User: The target is GABA(A) receptor-associated protein from Neognathae: MKFLYKEEHPFEKRRCEGEKIRKKYPDRVPVIVEKAPKARIGDLDKKKYLVPSDLTVGQFYFLIRKRIHLRAEDALFFFVNNVIPPTSATMGQLYQEHHEEDFFLYIAYSDESVYGA

The starting antibody Fv, numbered sequentially along each chain, is: VH: QVQLQQSGPRLVRPSQTLSLTCAISGDSISISVHPWSWIRQSPSRGLEWLGRTLHGSSWKNDYAVSVKSRITVNPDTSRNQFTLQLNSVTPEDTALYYCARGSDIISWYGSEYFDYWGQGTLVTVSS VL: QSALTQPASVSGSPGQSITISCTGTSSDGVDLDAANWYQQHPDKAPKVLLYEASKRASGVSSRFSGSKSGNTASLTISGLQAEDQADYHCSSLANTKTQVFGGGTKLTVL

Here is the predicted structure of the unmutated complex.
């Protein structure tokens, strides 16, 4: 999956920041959230988030829906490594399983259930 | 523009419950990603954060350890307001009480700052 | 005692620059990268000036700037004006979970 954040920020800078923030805030996880390619859905004003580890993916969905002003009937899908994560997982569990070598978790969002569709 | 308007009594007897209300305009407590806090100020203690309520998938409350056994913060989505209840007050609870909106819970560095404040309510606890 | 220490008062003349310090202790788990600064005029609620040590809140003059070095955050006010006479408060997170405030600094403009 392609993230503009990785194109805008060199790997060593991302890794340094991610490692530092994880050590400083062990009960939170650093997350990058971007709109998937070709998605017809609202934009986020920020890409970089520090998220409580005990927050569920379902709760994170709810917060992101609010930030992009989705109506209750509007679809929202998250993709982590091309997979839709289960809503009952915690953000800490998702991070442990899927964080990248720069210590960030990368999440794409879309209005479609297929990434890049 | 977001505005917070406080109401409630200015005099409370020791051992009674202090109750204050904060009405919100220019934002919605039910759809906001912001926590809603109570903060008090006294000459001897300065500014002191008491607690907050936050609408996630359910309502969550966080309270300062110093008041955790006595405090309740309740949202009221139908009136777009939230309340403070502080039980079993003593003269040490005499202070200027503020409600405030905080930065959201997923902001970077986990930093929370208060961007909108109520006008303040001076509450005196005495016999 | 607050986990954040500020001077009780500072003074300056119009046009000068002044700096207000906010010092934490590592034993209290204070993180000054999360430091915030508030201005409070008499009988008014605090108003946020800076957050995350150095970022200005919306509508705040560039005369207000912030920095952090070690365990000390600093608020600098350049081009001091009479309207800057107020109380100034720093705050930050303690132990990554709770908000703490400094004792406040009274700025007098002479």
């Amino acid at each position: 999956m392609k993230f503009l954040y990785k194109e805008e920020h060199p790997f060593e800078k991302r890794r340094c920041e991610g490692e530092k923030i994880r050590k400083k805030y062990p009960d939170r996880v650093p997350v990058i959230v971007e709109k998937a390619p070709k998605a017809r859905i609202g934009d986020l004003d920020k890409k970089k988030y520090l998220v409580p580890s005990d927050l569920t993916v379902g709760q994170f969905y709810f917060l992101i829906r609010k930030r992009i002003h989705l109506r209750a009937e509007d679809a929202l899908f998250f993709f982590v490594n091309n997979v839709i994560p289960p809503t009952s997982a915690t953000m800490g569990q998702l991070y442990q399983e899927h964080h990248e070598e720069d210590f960030f978790l990368y999440i794409a969002y879309s209005d479609e259930s297929v990434y890049g569709a | 523009q977001v505005q917070l308007q406080q109401s409630g009594p200015r005099l409370v007897r020791p051992s009674q419950t202090l109750s204050l209300t904060c009405a919100i305009s220019g934002d919605s407590i039910s759809i906001s990603v912001h926590p809603w806090s109570w903060i008090r100020q006294s000459p001897s203690r300065g500014l002191e954060w008491l607690g907050r309520t936050l609408h996630g998938s359910s309502w969550k409350n966080d309270y300062a350890v110093s008041v955790k056994s006595r405090i309740t913060v309740n949202p009221d989505t139908s009136r777009n307001q939230f309340t403070l209840q502080l039980n079993s007050v003593t003269p040490e609870d005499t202070a200027l009480y503020y409600c405030a909106r905080g930065s959201d819970i997923i902001s970077w560095y986990g930093s929370e700052y208060f961007d909108y404040w109520g006008q303040g309510t001076l509450v005196t606890v005495s016999s | 005692q607050s986990a954040l220490t500020q001077p009780a008062s500072v003074s300056g003349s119009p046009g000068q620059s002044i700096t207000i310090s906010c010092t934490g202790t590592s034993s209290d788990g204070v993180d000054l990268d999360a430091a915030n600064w508030y201005q409070q005029h008499p009988d008014k609620a605090p108003k946020v000036l800076l957050y995350e040590a150095s970022k200005r809140a919306s509508g705040v003059s560039s005369r207000f700037s912030g920095s952090k070095s070690g365990n000390t955050a600093s608020l600098t006010i350049s081009g001091l004006q009479a309207e800057d006479q107020a109380d100034y408060h720093c705050s930050s997170l303690a132990n990554t979970k709770t908000q703490v405030f400094g004792g406040g600094t009274k700025l007098t403009v002479l």

All structures and outcomes here are computed predictions, not laboratory measurements.

Is VH H55L better, worse or the same as the starting design for binding?

Reply: About the same, as predicted. Neither histidine nor leucine at this CDR-H2 position holds a steady target contact. Elsewhere, target Y25 loses a hydrogen bond from VL D31 and gains packing from VL L93. The start remains the current lead.

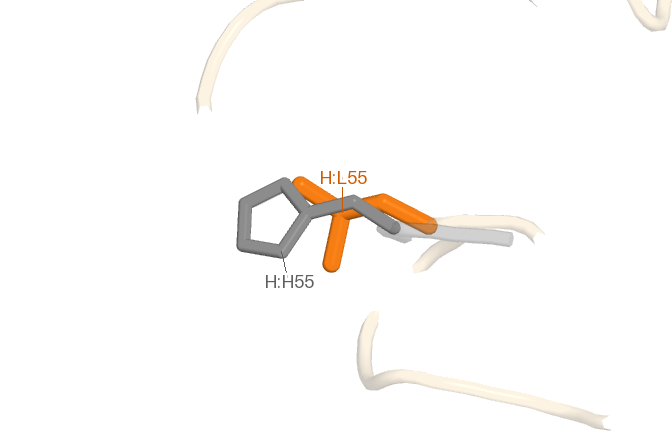
VH H55L is shown with the old binder overlaid on the new pose, the old side chain gray and the new orange; target residues, blue in close-ups, are too distant to appear. Each close-up shows one of several predicted models, with close polar atoms joined by dashes; the description keeps to bonds found in a majority of the models.

User: Is binding enhanced by VH Y109V?

Reply: No, predicted binding is essentially unaltered. This CDR-H3 residue hydrogen-bonds to target Y25 through its backbone, as valine also does, so the ring appears dispensable.

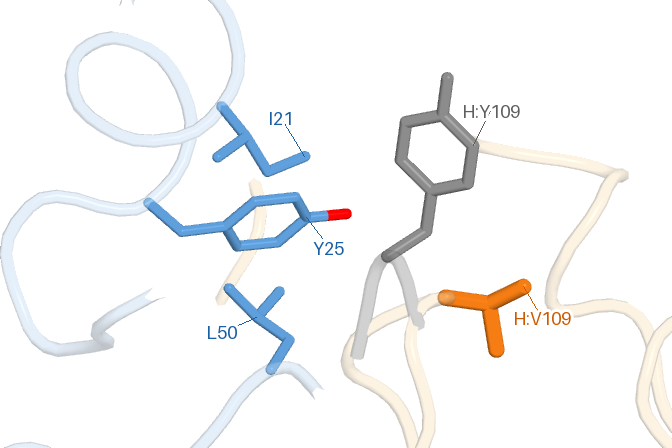
VH Y109V is shown with target I21, Y25 and L50.

User: Is binding impaired by VH G110Y with VL D31L?

Reply: No, it is predicted to be preserved. In CDR-H3, tyrosine rests against target R28, which glycine only grazes. VL L31 trades a salt bridge to target K24 and a hydrogen bond to Y25 for packing against Y25, and VH Y109 loses its backbone bond. Gains and losses may cancel.

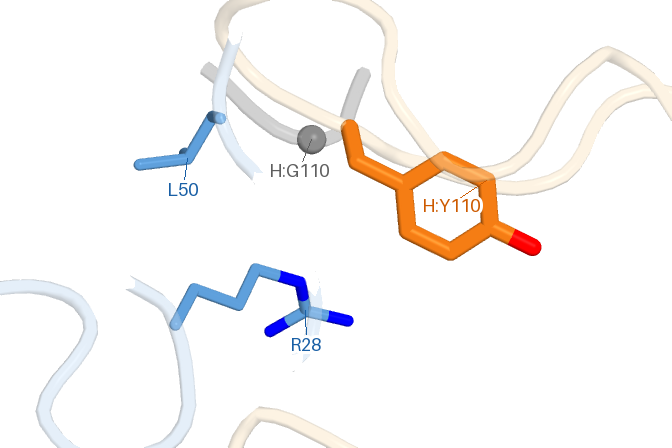
VH G110Y is shown with target R28 and L50.

User: Should VH I106R be considered a downgrade from the current lead?

Reply: Yes, a large predicted downgrade. This CDR-H3 isoleucine sits between target strand residues Y49 and V51 and helix residues F60, L63 and R67, while its backbone pairs with target L50. The arginine mutant cannot be placed reliably, so its contacts are unknown. A largely hydrophobic pocket bordered by R67 probably rejects a long, positive side chain.

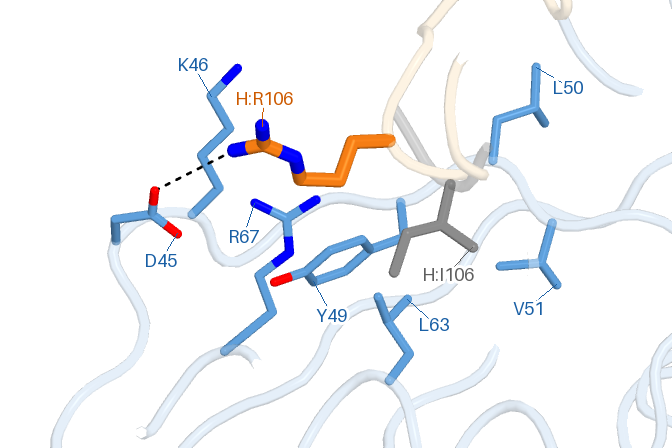
VH I106R is shown with target residues including Y49, L50, V51, L63 and R67.

User: Does VH W108F leave binding intact?

Reply: No, it impairs predicted binding. The CDR-H3 tryptophan fills another pocket, lined by target E17 and I21 on a helix, P30, K48, Y49 and L50 on strands, and F104. Phenylalanine reaches only I21, K48 and Y49 here, and VH Y109 loses its bond to target Y25. The smaller ring seems to fill the space less well.

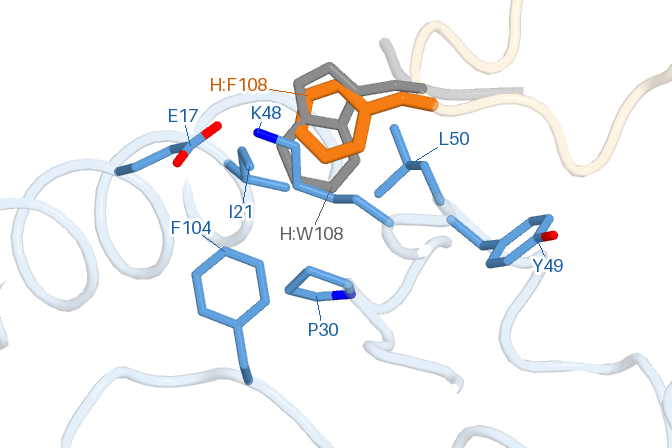
VH W108F is shown with target E17, I21, P30, K48, Y49, L50 and F104.

User: Does VL D31E represent an improvement?

Reply: No, modelled binding is neither better nor worse. Glutamate in CDR-L1 keeps the salt bridge to target K24, though not the packing against it or the hydrogen bond to Y25. VH I31 gains contact with target F62. Either acid seems to serve.

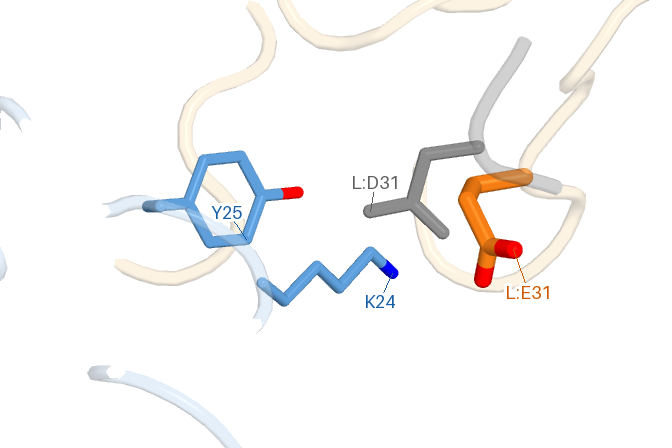
VL D31E is shown with target K24 and Y25.

User: Is VH W108R with VL D31N better, worse or the same?

Reply: Worse, by prediction. Arginine gives up the tryptophan's packing and brings a positive charge near target K48. VL N31 loses the salt bridge and only brushes target Y25. The backbone bond to target L50 also moves from VH I106 to VH S107. The lost pocket packing is a likely cause, although neither substitution is isolated.

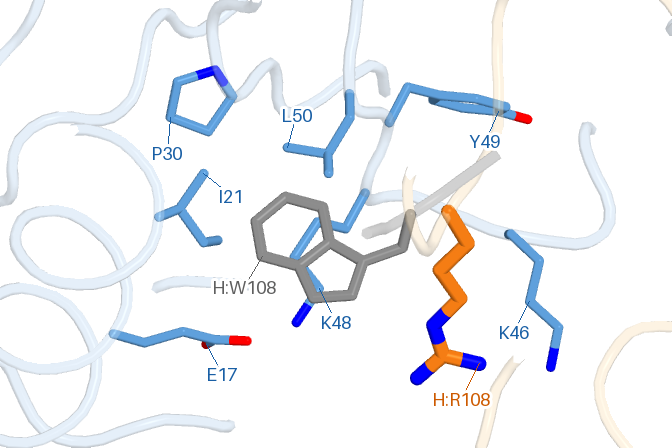
VH W108R is shown with target residues including E17, I21, K46 and K48.

User: Is binding enhanced by VH I105F with VH W108F?

Reply: No, it is predicted to be diminished. In CDR-H3, F105 lies against target P52 and L63, whereas isoleucine only skims L50 and P52. VH F108 reaches most of the tryptophan's pocket this time, missing target P30. Both mutants carrying W108F fall behind, suggesting that touching the same walls does not replace tryptophan's bulk.

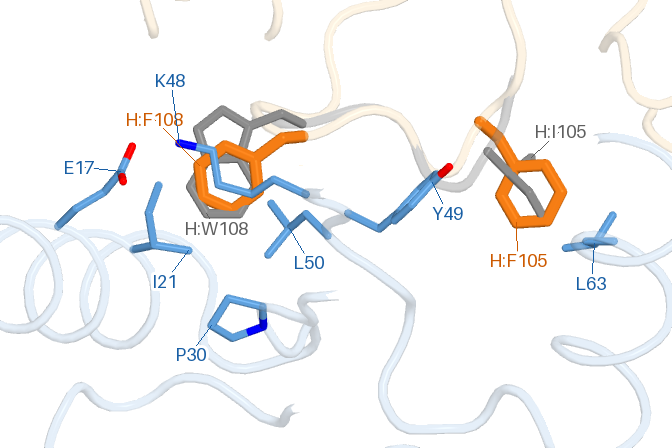
VH I105F and W108F are shown with target residues including I21, P30, L50 and L63.

User: Is binding impaired by VH G56L with VH S57P?

Reply: Not at all; predicted binding is enhanced, and this mutant becomes the current lead. In CDR-H2, glycine has no stable contact, whereas leucine meets target L55, Q59 and L63. Proline leans on target F62, where serine hardly reaches Q59. The added hydrophobic surface plausibly outweighs the lost contacts of VH V33 with target L63 and VH I106 with target R67.

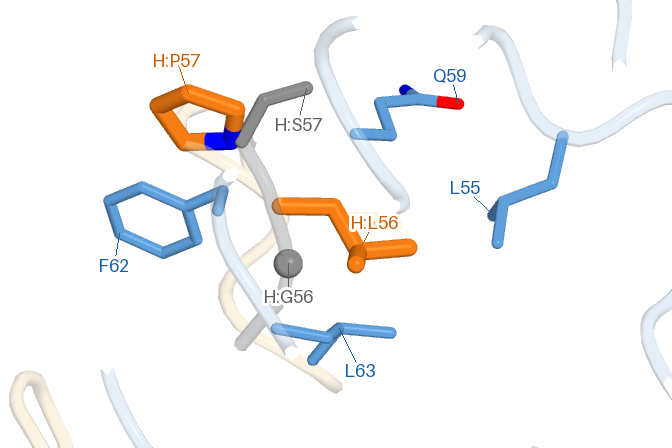
VH G56L and S57P are shown with target L55, Q59, F62 and L63.

User: Is restoring the serine, VH P57S, a downgrade?

Reply: No, a predicted upgrade, and it is carried forward. Serine gives up proline's contact with target F62 but hydrogen-bonds to the backbone of target loop residue D54. Proline has neither an amide hydrogen nor a hydroxyl to offer there. VH I31 now covers target F62, and VH V33 moves from target K66 to Q59 and L63. The current lead differs from the start only by VH G56L, so that substitution accounts for the net gain.

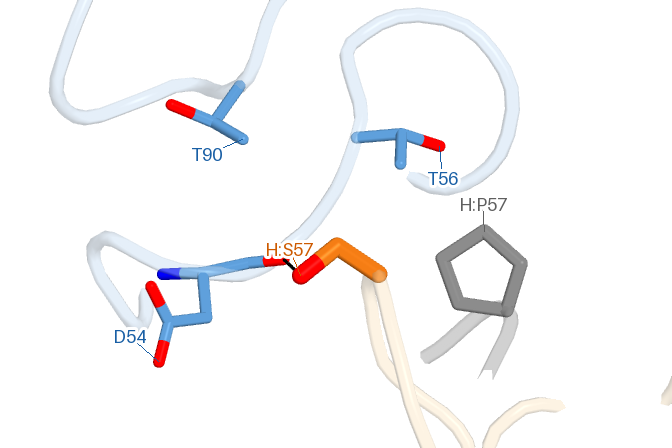
VH P57S is shown with target D54, T56 and T90, the old binder overlaid on the new pose.

User: Does VH S32E with VH W108D leave binding intact?

Reply: No, it impairs computed binding. In CDR-H1, glutamate replaces a scarcely engaged serine, contacting target F62 and forming a salt bridge with K66. VH D108 pairs with target K46, but the tryptophan's packing disappears, and the backbone bond to target L50 again slips to VH S107. New salt bridges apparently cannot make up for an emptied pocket.

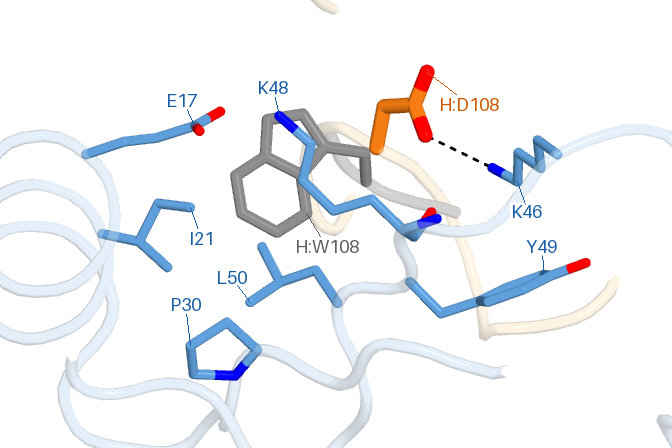
VH W108D is shown with target residues including I21, K46, K48 and L50.

User: Does VL D31E with VL L93F represent an improvement?

Reply: No, predicted binding is about level. Glutamate again keeps the salt bridge to target K24 and drops the hydrogen bond to Y25. In CDR-L3, phenylalanine sits against target Y25 as leucine does, so the larger side chain finds no new partner.

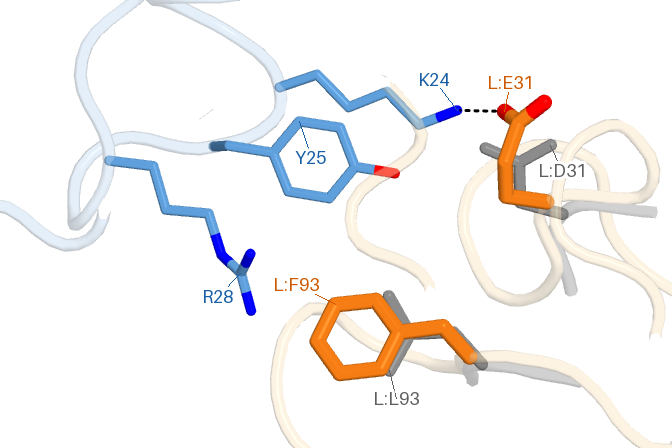
VL D31E and L93F are shown with target K24, Y25 and R28.

User: Is VL E52R better, worse or the same as the current lead?

Reply: Far worse, as modelled. This CDR-L2 glutamate forms a salt bridge with target loop residue K46, and arginine puts a positive charge beside that lysine. VH contacts with target Q59 and D54 are lost too, suggesting that the repulsion unsettles the wider interface.

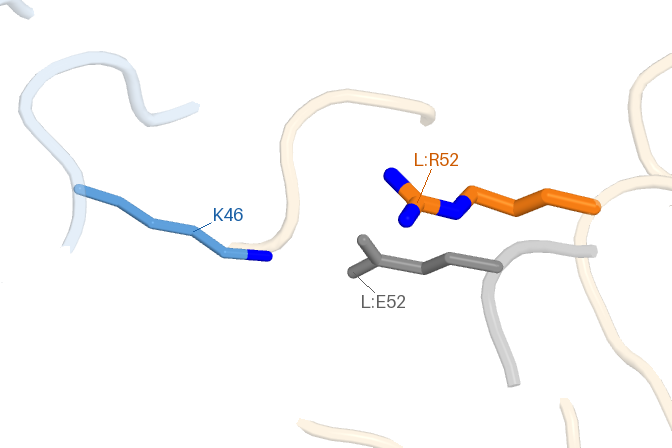
VL E52R is shown with target K46.

User: Is binding enhanced by VH H55L with VH I105P?

Reply: Yes, it is predicted to be enhanced, and both substitutions join the current lead. The contacts hardly explain why: VH L55 keeps histidine's backbone bond to target Q59, and VH P105 keeps isoleucine's contact with target P52. VH D104 gains packing against target L63, while VL L93 leaves target Y25. Proline may stiffen CDR-H3 in a useful shape. H55L alone is neutral in the starting design, but that different background leaves the credit unsettled.

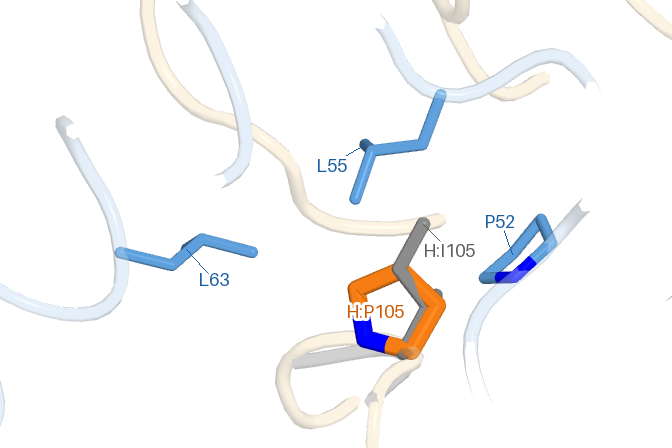
VH I105P is shown with target P52, L55 and L63.

User: Is binding impaired by VH V33I?

Reply: No, it is expected to be preserved. The larger CDR-H1 side chain keeps target Q59 and L63 and also reaches F62 on the same helix, without evident benefit. The current lead keeps valine.

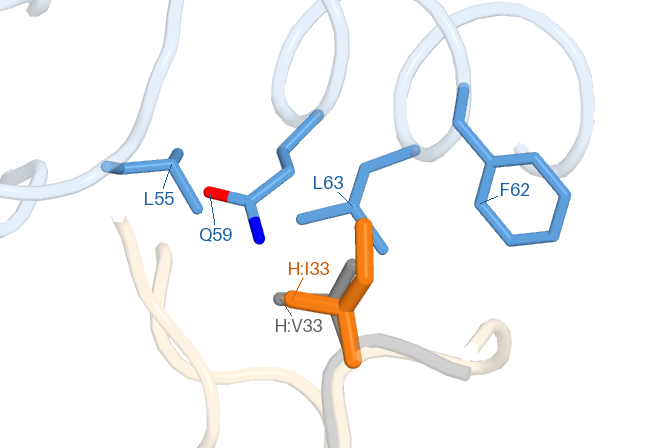
VH V33I is shown with target L55, Q59, F62 and L63.

User: Should VH L55N with VL D31Y be considered a downgrade?

Reply: Yes, a predicted downgrade. VH N55 exchanges the backbone bond to target Q59 for contact with F62. VL Y31 loses the salt bridge and only grazes target K24 and D27. The binder shifts, bringing CDR-H1 onto target K66 and taking VH L56 off target P52. Either substitution could be responsible, though the neutral mutant carrying VL D31L suggests that losing the salt bridge need not be costly.

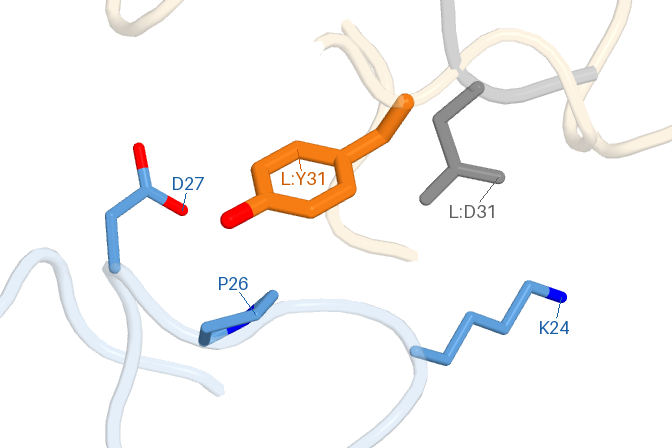
VL D31Y is shown with target K24, P26 and D27, the old binder overlaid on the new pose.

User: Which design ranks best overall?

Reply: The one carrying VH H55L, G56L and I105P. Its predicted binding is far better than the start's, and its interface is modelled with confidence.

Its sequence is: VH: QVQLQQSGPRLVRPSQTLSLTCAISGDSISISVHPWSWIRQSPSRGLEWLGRTLLLSSWKNDYAVSVKSRITVNPDTSRNQFTLQLNSVTPEDTALYYCARGSDPISWYGSEYFDYWGQGTLVTVSS VL: QSALTQPASVSGSPGQSITISCTGTSSDGVDLDAANWYQQHPDKAPKVLLYEASKRASGVSSRFSGSKSGNTASLTISGLQAEDQADYHCSSLANTKTQVFGGGTKLTVL

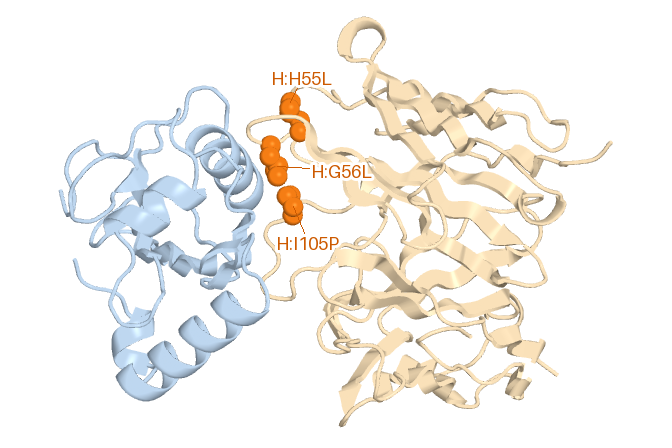
The whole complex is shown with the target pale blue, the binder pale orange and the side chains from VH H55L, G56L and I105P as orange spheres.

User: What does this target want from a binder?

Reply: The predictions favor hydrophobic anchors in CDR-H3: tryptophan at VH 108 in the pocket around target I21, P30 and F104, and isoleucine at VH 106 among target Y49, V51, F60 and L63, with its backbone paired to L50. In CDR-H2, they favor leucine at VH 56 against the target loop around L55, and serine at VH 57 bonding to target D54. VH L55 and P105 help as a pair.

Around this core, acidic side chains meet the target's basic ones. VL E52 pairs with target K46, VH D104 (never varied) with target R67, and the more tolerant VL D31 with target K24. VH 33, 109 and 110 and VL 93 accept the replacements tried without gain.

The predictions argue against shrinking VH W108, putting a charge in either pocket, or placing a positive side chain at VL 52 opposite target K46.